The target is a DUF493 domain-containing protein from Algiphilus.

Target sequence: MASDHDRKRSDLQREVADEEVYELPCSVPFKVFLRPDPDAEQRVIDACSRAAGVHLDTERQPSSKGNFVCLRLTLHASRMAQISAVRDAINADSAVIMAL

Starting nanobody, numbered sequentially along the chain: EVQLVESGGGLVKPGGSLRLSCAASGFTISNYVLAWFRQAPGKEREFVSAILWDGDTAYADSVKGRFTISRDNAKNSLYLQMNSLRAEDTAVYYCAAVPAGRGGGFWIKDGVWGQGTLVTVSS

A model of the two together, with the target as the first chain:
């Protein structure tokens, strides 16, 4: 019997681009929260671009007090592998506080 | 047992206000990033707002200027003040918590989640 936690994880995983739900090509947004550090911010952007093999549209939005920044990255994906690769690149960087 | 429990949802007319609460038990929120998400029927769950341990905040563009996130570490609780509500704000609202200080590889999907509270904005 699935736990309540397992059901919530399944719902969140479905919200990440699902092959059955999204028809490719499509635009996939990522919100990445980092401490403000221009080198780390550029490093994450570059890692995502290398992982996907394409440039991602980026927008930077500082927090209200300036203690973190939200990078809004948009991947114009043609393959599911690009989406997975971007997620893995974000996951690998120690500067990332949270991603969604 | 680690839990987050949302409350304060209900039916409200467009232009109205609601205040959502999220109470944590089984852990102390002091060193957590806290966030609100929402999911409308038939739609994907979307980010609403986040607040760091030091009170610093971020908002989705769709709610900026209308919603205010806050935390009260003494009461072990997270809040969302929702003003100028519109029909498109109708959703189940979820609170979530992720431990602070974890670098890389930590997605909100792996945090502590509440069960949700329904907000309906209707004429």
């Amino acid at each position: 019997m699935a736990s309540d936690h397992d059901r919530k994880r399944s719902d969140l995983q479905r919200e990440v681009a699902d092959e059955e739900v999204y028809e490719l090509p499509c635009s996939v947004p990522f919100k990445v929260f980092l401490r403000p550090d221009p080198d780390a911010e550029q490093r994450v952007i570059d890692a995502c671009s290398r992982a996907a093999g394409v440039h991602l549209d980026t927008e930077r939005q500082p927090s209200s007090k300036g203690n973190f920044v939200c990078l809004r990255l948009t991947l114009h994906a043609s393959r599911m592998a690009q989406i997975s690769a971007v997620r893995d690149a974000i996951n690998a960087d120690s500067a990332v506080i949270m991603a969604l | 047992e680690v839990q987050l429990v949302e409350s304060g949802g209900g039916l409200v007319k467009p232009g109205g206000s609601l205040r959502l609460s999220c109470a944590a038990s089984g852990f102390t929120i002091s060193n957590y990033v806290l966030a609100w998400f929402r999911q409308a029927p038939g739609k994907e769950r979307e980010f609403v707002s986040a607040i760091l341990w030091d009170g610093d905040t971020a908002y989705a563009d769709s709610v900026k200027g209308r919603f205010t996130i806050s935390r009260d570490n003494a009461k072990n609780s997270l809040y969302l003040q929702m003003n100028s509500l519109r029909a498109e704000d109708t959703a189940v609202y979820y609170c979530a918590a992720v431990p602070a200080g974890r670098g890389g590889g930590f997605w909100i999907k792996d945090g502590v989640w509440g069960q949700g509270t329904l907000v309906t904005v209707s004429s």

Every structure and effect here is computed, and none is measured.

The binder's Arg102, in CDR3, only grazes target Val96. What is the binding verdict on Arg102 to Lys?

Prediction: Indifferent, with no real change. The variant keeps the positive charge but cannot be placed reliably on the target, so contacts offer no explanation. The starting nanobody remains the working design.

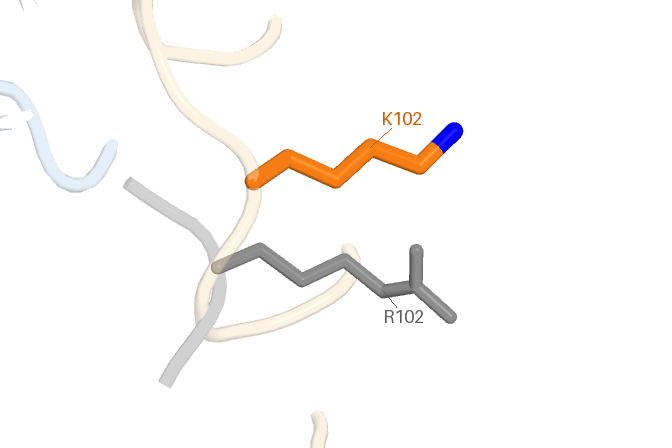
Arg102 to Lys, with the old side chain gray and the new one orange; target residues, blue in close-ups, are too distant to appear here. Only one of the repeated predictions is pictured each time, with dashes for its possible hydrogen bonds; only those that persist from model to model count as bonds in the text.

In CDR3, Phe106 brushes target Asn91, Ile97, Met98 and Ala99. How does the Phe106 to Gly variant bind compared with the working design?

Prediction: About equally well, and Phe106 stays. Glycine keeps the light contacts except with Ile97. The pose shifts, bringing binder Leu52 against that isoleucine and costing binder Gly104 its backbone hydrogen bond with target Asp93. The ring appears dispensable.

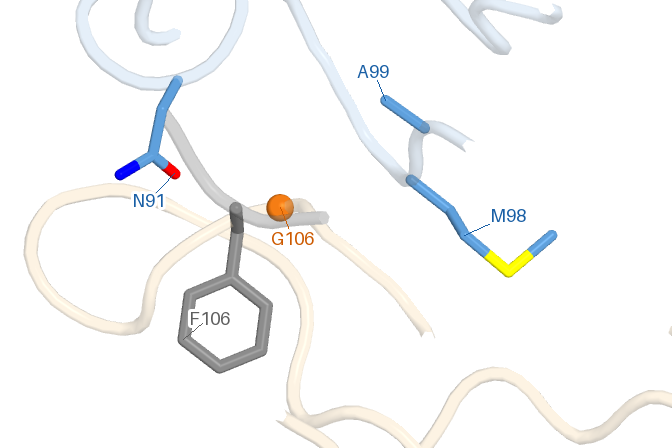
Phe106 to Gly, with the old binder overlaid on the new pose beside target Asn91, Met98 and Ala99.

Lys109, in CDR3, lies near the target's Arg87, another positive charge. Is Lys109 to His expected to increase affinity?

Prediction: No change is expected, so the mutation is set aside. Mostly neutral histidine could ease repulsion, but no benefit shows, and the pose is too uncertain to interpret.

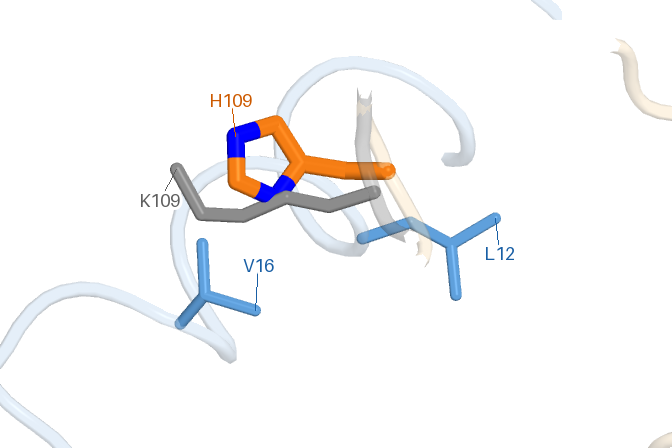
Lys109 to His, with target Leu12 and Val16.

Trp107, in CDR3, rests against target Arg87, Ile90, Asn91, Ala99 and Leu100 and hydrogen-bonds to Asn91. What is the verdict on Trp107 to Phe?

Prediction: Indifferent, and Trp107 stays. A smaller aromatic ring may suffice, but without a dependable pose it is unclear which contacts survive.

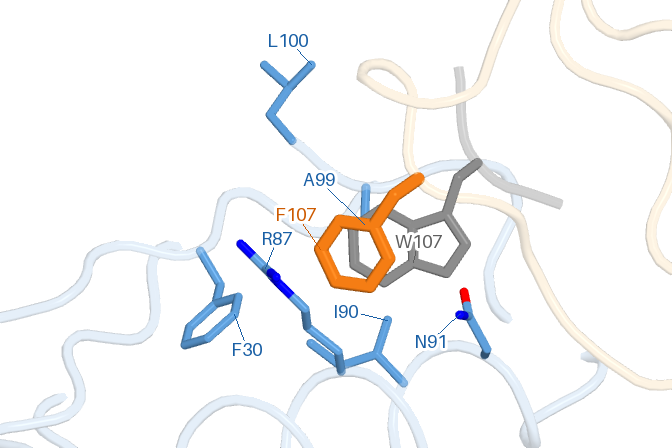
Trp107 to Phe among target Phe30, Arg87, Ile90, Asn91, Ala99 and Leu100.

Asp56, in CDR2, hydrogen-bonds along the target loop from Ser63 through Asn67 and lies against Lys65, Asn67 and Phe68. How does the Asp56 to Arg variant compare with the working design?

Prediction: It binds more weakly and is dropped. No reliable pose emerges. A short carboxylate is well suited to accepting hydrogen bonds from backbone amides and serine hydroxyls, a role that long, positive arginine probably cannot fill.

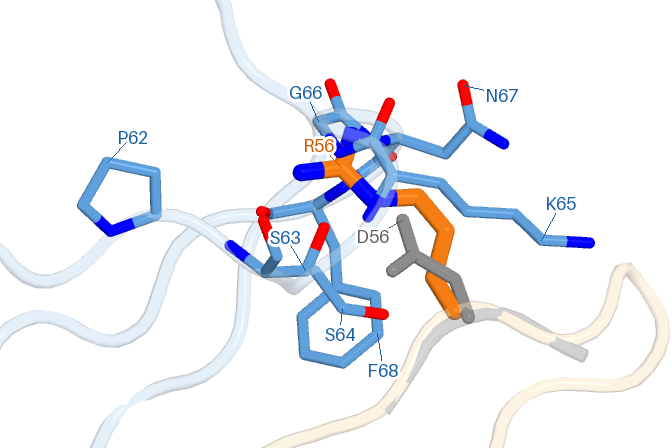
Asp56 to Arg, overlaid on the earlier pose beside target residues Pro62 through Phe68.

Leu52, in CDR2, sits against target Phe68. Is Leu52 to Phe expected to increase affinity?

Prediction: Yes, a large increase is expected, and this variant becomes the working design. The new ring meets both Phe33 and Phe68 of the target, probably filling this aromatic patch better than leucine.

As the pose shifts, binder Trp53 and Asp54 also reach Phe68, and binder Phe106 gains a backbone hydrogen bond with target Ala99. Binder Ala58 leaves Phe68, and binder Gly104 loses its backbone bond with target Asp93.

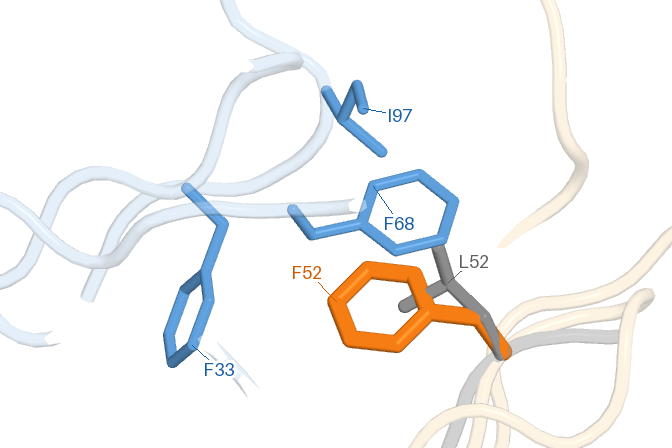
Leu52 to Phe, with target Phe33, Phe68 and Ile97.

Tyr59, in CDR2, makes only glancing contact with target Ser64. What is the binding verdict on Tyr59 to Phe?

Prediction: Indifferent, so tyrosine stays. Phenylalanine makes the same faint contact, suggesting that the hydroxyl contributes little.

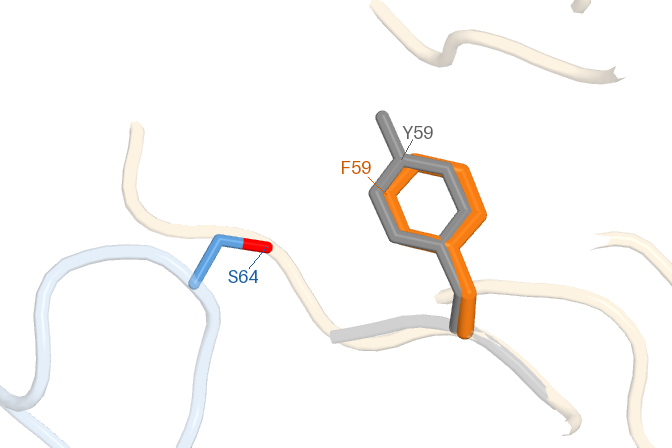
Tyr59 to Phe beside target Ser64.

With binder Tyr59 still skimming target Ser64, how does the Tyr59 to His variant bind?

Prediction: Much as the working design does, and it is not kept. The smaller, more polar ring also just reaches Ser64. This position seems too peripheral for the choice of ring to matter.

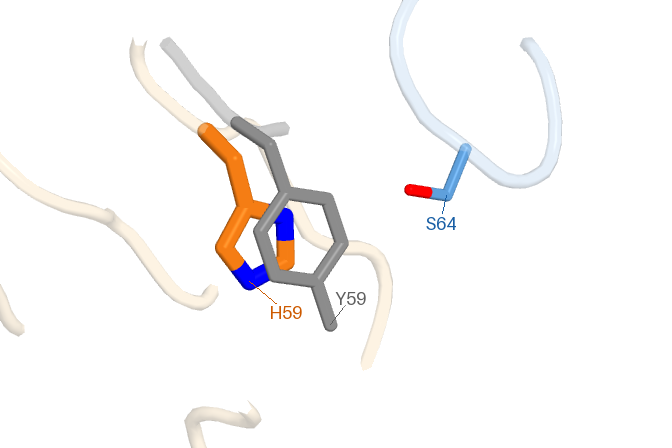
Tyr59 to His beside target Ser64.

In the working design, Lys109 of CDR3 now has no consistent target contact. Is Lys109 to Glu expected to increase affinity?

Prediction: Yes, an increase is expected, and Glu109 joins Phe52 in the working design. Glutamate has no consistent partner in this model either, so direct contacts do not explain the gain. Attraction to target Arg87, nearby in the starting design, is plausible and would fit the lack of benefit from histidine.

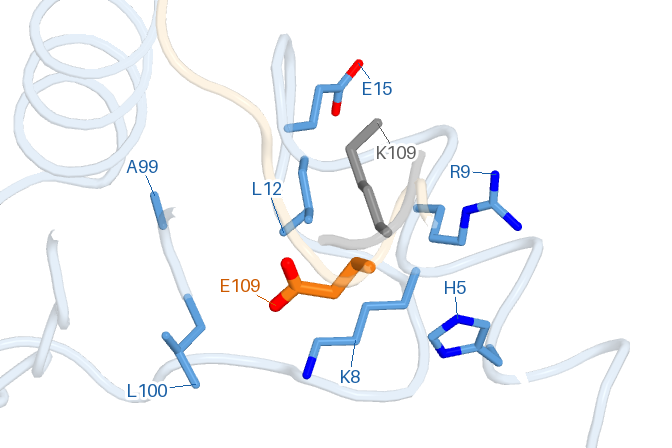
Lys109 to Glu, with target residues including His5, Lys8, Arg9, Ala99 and Leu100.

The binder's Phe52 lies against target Phe33 and Phe68. What is the verdict on Phe52 to Asp?

Prediction: Strongly unfavorable, with much weaker binding, so Phe52 stays. The variant has no trustworthy pose. A small, charged side chain is probably a poor match for these nonpolar rings, since it covers little surface and is costly to remove from water.

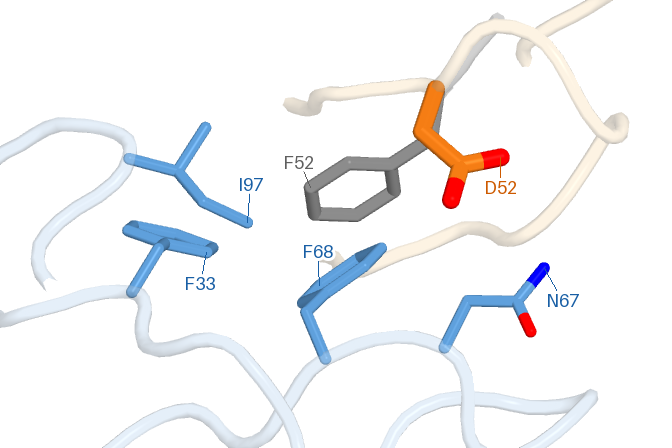
Phe52 to Asp, with target Phe33, Asn67, Phe68 and Ile97.

The binder's Phe106 now shares a backbone hydrogen bond with target Ala99. How does Phe106 to Gly fare in this setting?

Prediction: The variant binds about as well as the working design and is not adopted. Glycine preserves the bond, which suggests that the main chain does the work here.

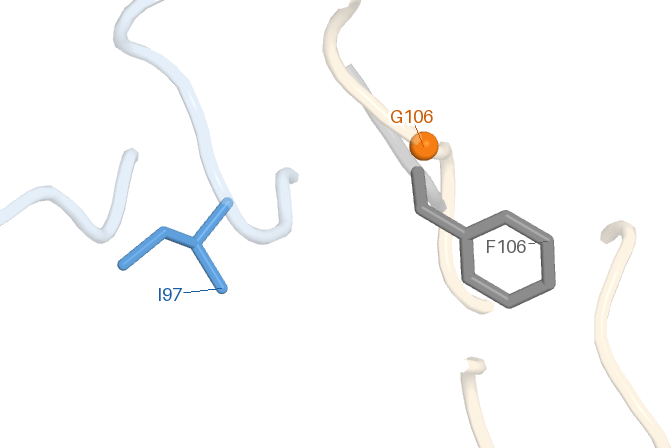
Phe106 to Gly near target Ile97.

Thr57, in CDR2, hydrogen-bonds to target Ser64 through both its backbone and its side chain. Is Thr57 to Ala expected to increase affinity?

Prediction: No change is expected, and Thr57 stays. Alanine loses the side-chain bond but keeps those of the backbone, while binder Trp107 gains a hydrogen bond to target Asn91. The threonine hydroxyl seems optional.

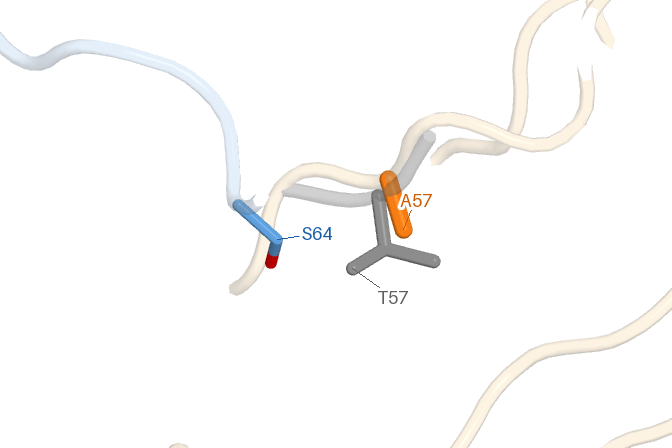
Thr57 to Ala beside target Ser64.

Ala58, in CDR2, scarcely reaches target Phe33. What is the binding verdict on Ala58 to Tyr?

Prediction: Favorable, with stronger binding, and Tyr58 enters the working design. In a shifted pose, tyrosine settles against target Phe33, Gln61 and Cys70 and hydrogen-bonds to Arg72. Its ring probably covers strand surface that alanine leaves open, with the hydroxyl finding a polar partner beyond.

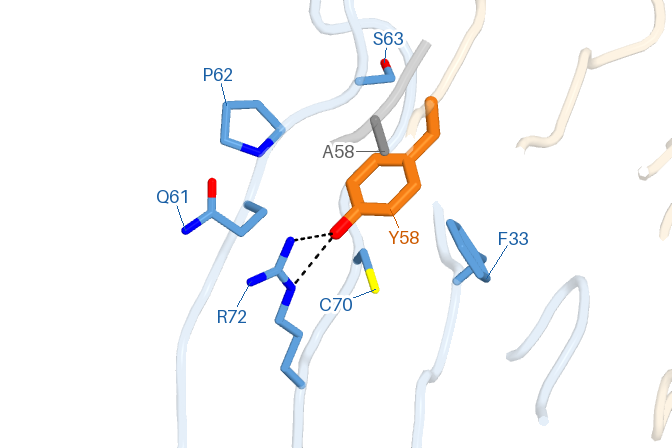
Ala58 to Tyr, with target residues including Phe33, Gln61, Cys70 and Arg72.

With Tyr58 in place, the binder's Phe52 still contacts target Phe33 and Phe68. How does the Phe52 to Leu variant compare with the working design?

Prediction: It binds far more weakly and is dropped. Leucine keeps Phe68 but loses Phe33, and the pose moves. Binder Trp53 and Asp54 leave Phe68, while Tyr58 gains contact with it. Asp54 also trades its hydrogen bond to target Asn67 for a salt bridge with target Arg35. Tyr58 apparently cannot stand in for the ring at position 52.

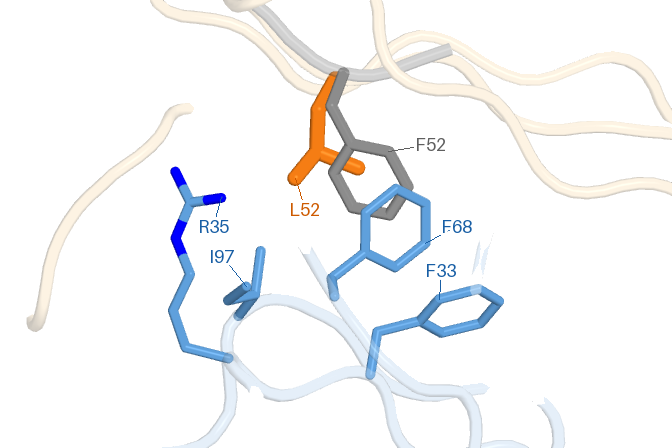
Phe52 to Leu, with target Phe33, Arg35, Phe68 and Ile97.

Asp54, in CDR2, hydrogen-bonds to target Asn67 and leans on Phe68. Is Asp54 to Lys expected to increase affinity?

Prediction: No, a decrease is expected, so Asp54 stays. Lysine touches both residues and makes a backbone hydrogen bond to target Lys65, but the Asn67 bond is gone. Binder Asp56 loses its bond to the backbone of target Ser64 while gaining contact with Ser63 and a bond to Asn67. The rearranged bonding, or added positive charge near Lys65, may account for the loss.

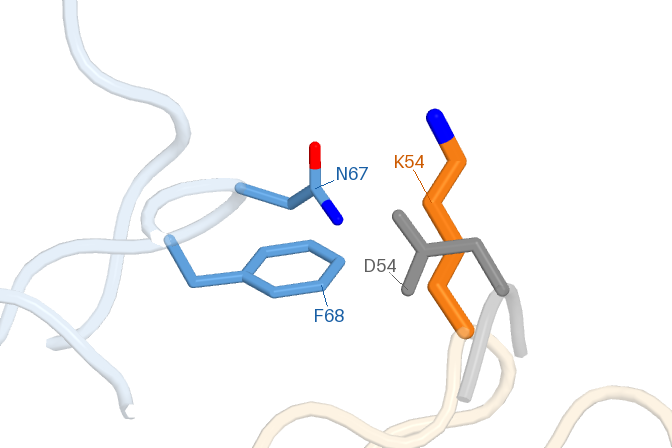
Asp54 to Lys beside target Asn67 and Phe68.

Ile108, in CDR3, nestles against target Met98 and Leu100 and shares a backbone hydrogen bond with Ala99. What is the verdict on Ile108 to Phe?

Prediction: Indifferent, and Ile108 stays. Phenylalanine keeps these interactions, while a shift in pose brings binder Phe52 against Met98. Either hydrophobic shape seems to suit this nonpolar strand.

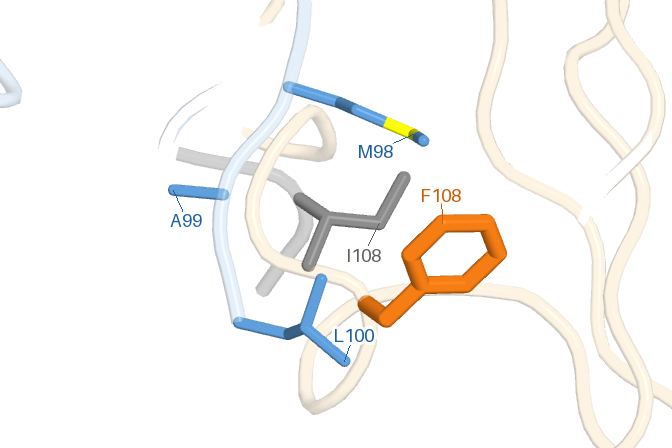
Ile108 to Phe, with target Met98, Ala99 and Leu100.

The binder's Tyr58 contacts target Phe33, Gln61 and Cys70 and hydrogen-bonds to Arg72. How does the Tyr58 to His variant bind?

Prediction: More weakly than the working design, which keeps Tyr58. Histidine retains the packing but not the Arg72 bond, and the shifted pose brings binder Phe47 against Phe33. The shorter side chain probably cannot match the reach of tyrosine's hydroxyl.

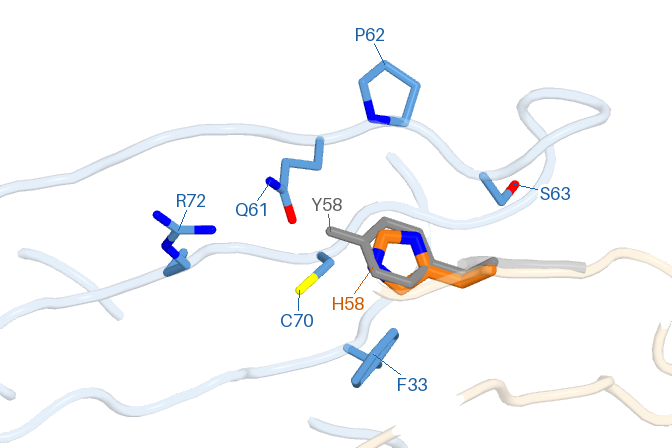
Tyr58 to His, with target residues including Phe33, Gln61, Cys70 and Arg72.

The best design overall carries Leu52 to Phe, Ala58 to Tyr and Lys109 to Glu. It is predicted to bind far better than the starting nanobody, and its interface is modelled with confidence.

Final sequence: EVQLVESGGGLVKPGGSLRLSCAASGFTISNYVLAWFRQAPGKEREFVSAIFWDGDTYYADSVKGRFTISRDNAKNSLYLQMNSLRAEDTAVYYCAAVPAGRGGGFWIEDGVWGQGTLVTVSS

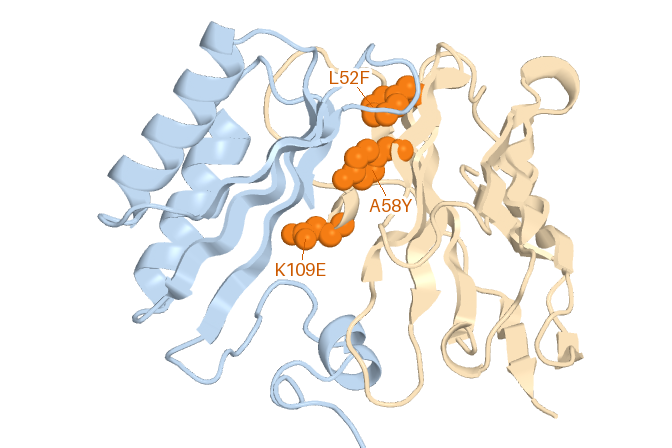
The final complex, with the target pale blue, the binder pale orange and the mutated side chains as orange spheres.

Against this target, the predictions favor aromatic residues in CDR2: above all phenylalanine at 52, against target Phe33 and Phe68, and then tyrosine at 58, reaching target Arg72. They favor keeping aspartates at 54 and 56 to hydrogen-bond with the target loop from Ser63 through Asn67. They also prefer glutamate at 109, which in the final model forms a salt bridge with target Arg87, despite lying near target Glu20.

In that model, CDR3 holds target Asn91 and Ala99 through backbone hydrogen bonds, while large hydrophobic side chains at 107 and 108 cover the strand from Met98 through Leu100. Phenylalanine appears tolerated at either position. Binder Val33, Phe37, Phe47 and Val98 also meet this strand, though no variant tests them. The substitutions tried at binder positions 57, 59, 102 and 106 make little predicted difference. The predictions argue against leucine or aspartate at 52, histidine or alanine at 58, and positive side chains at 54, 56 or 109.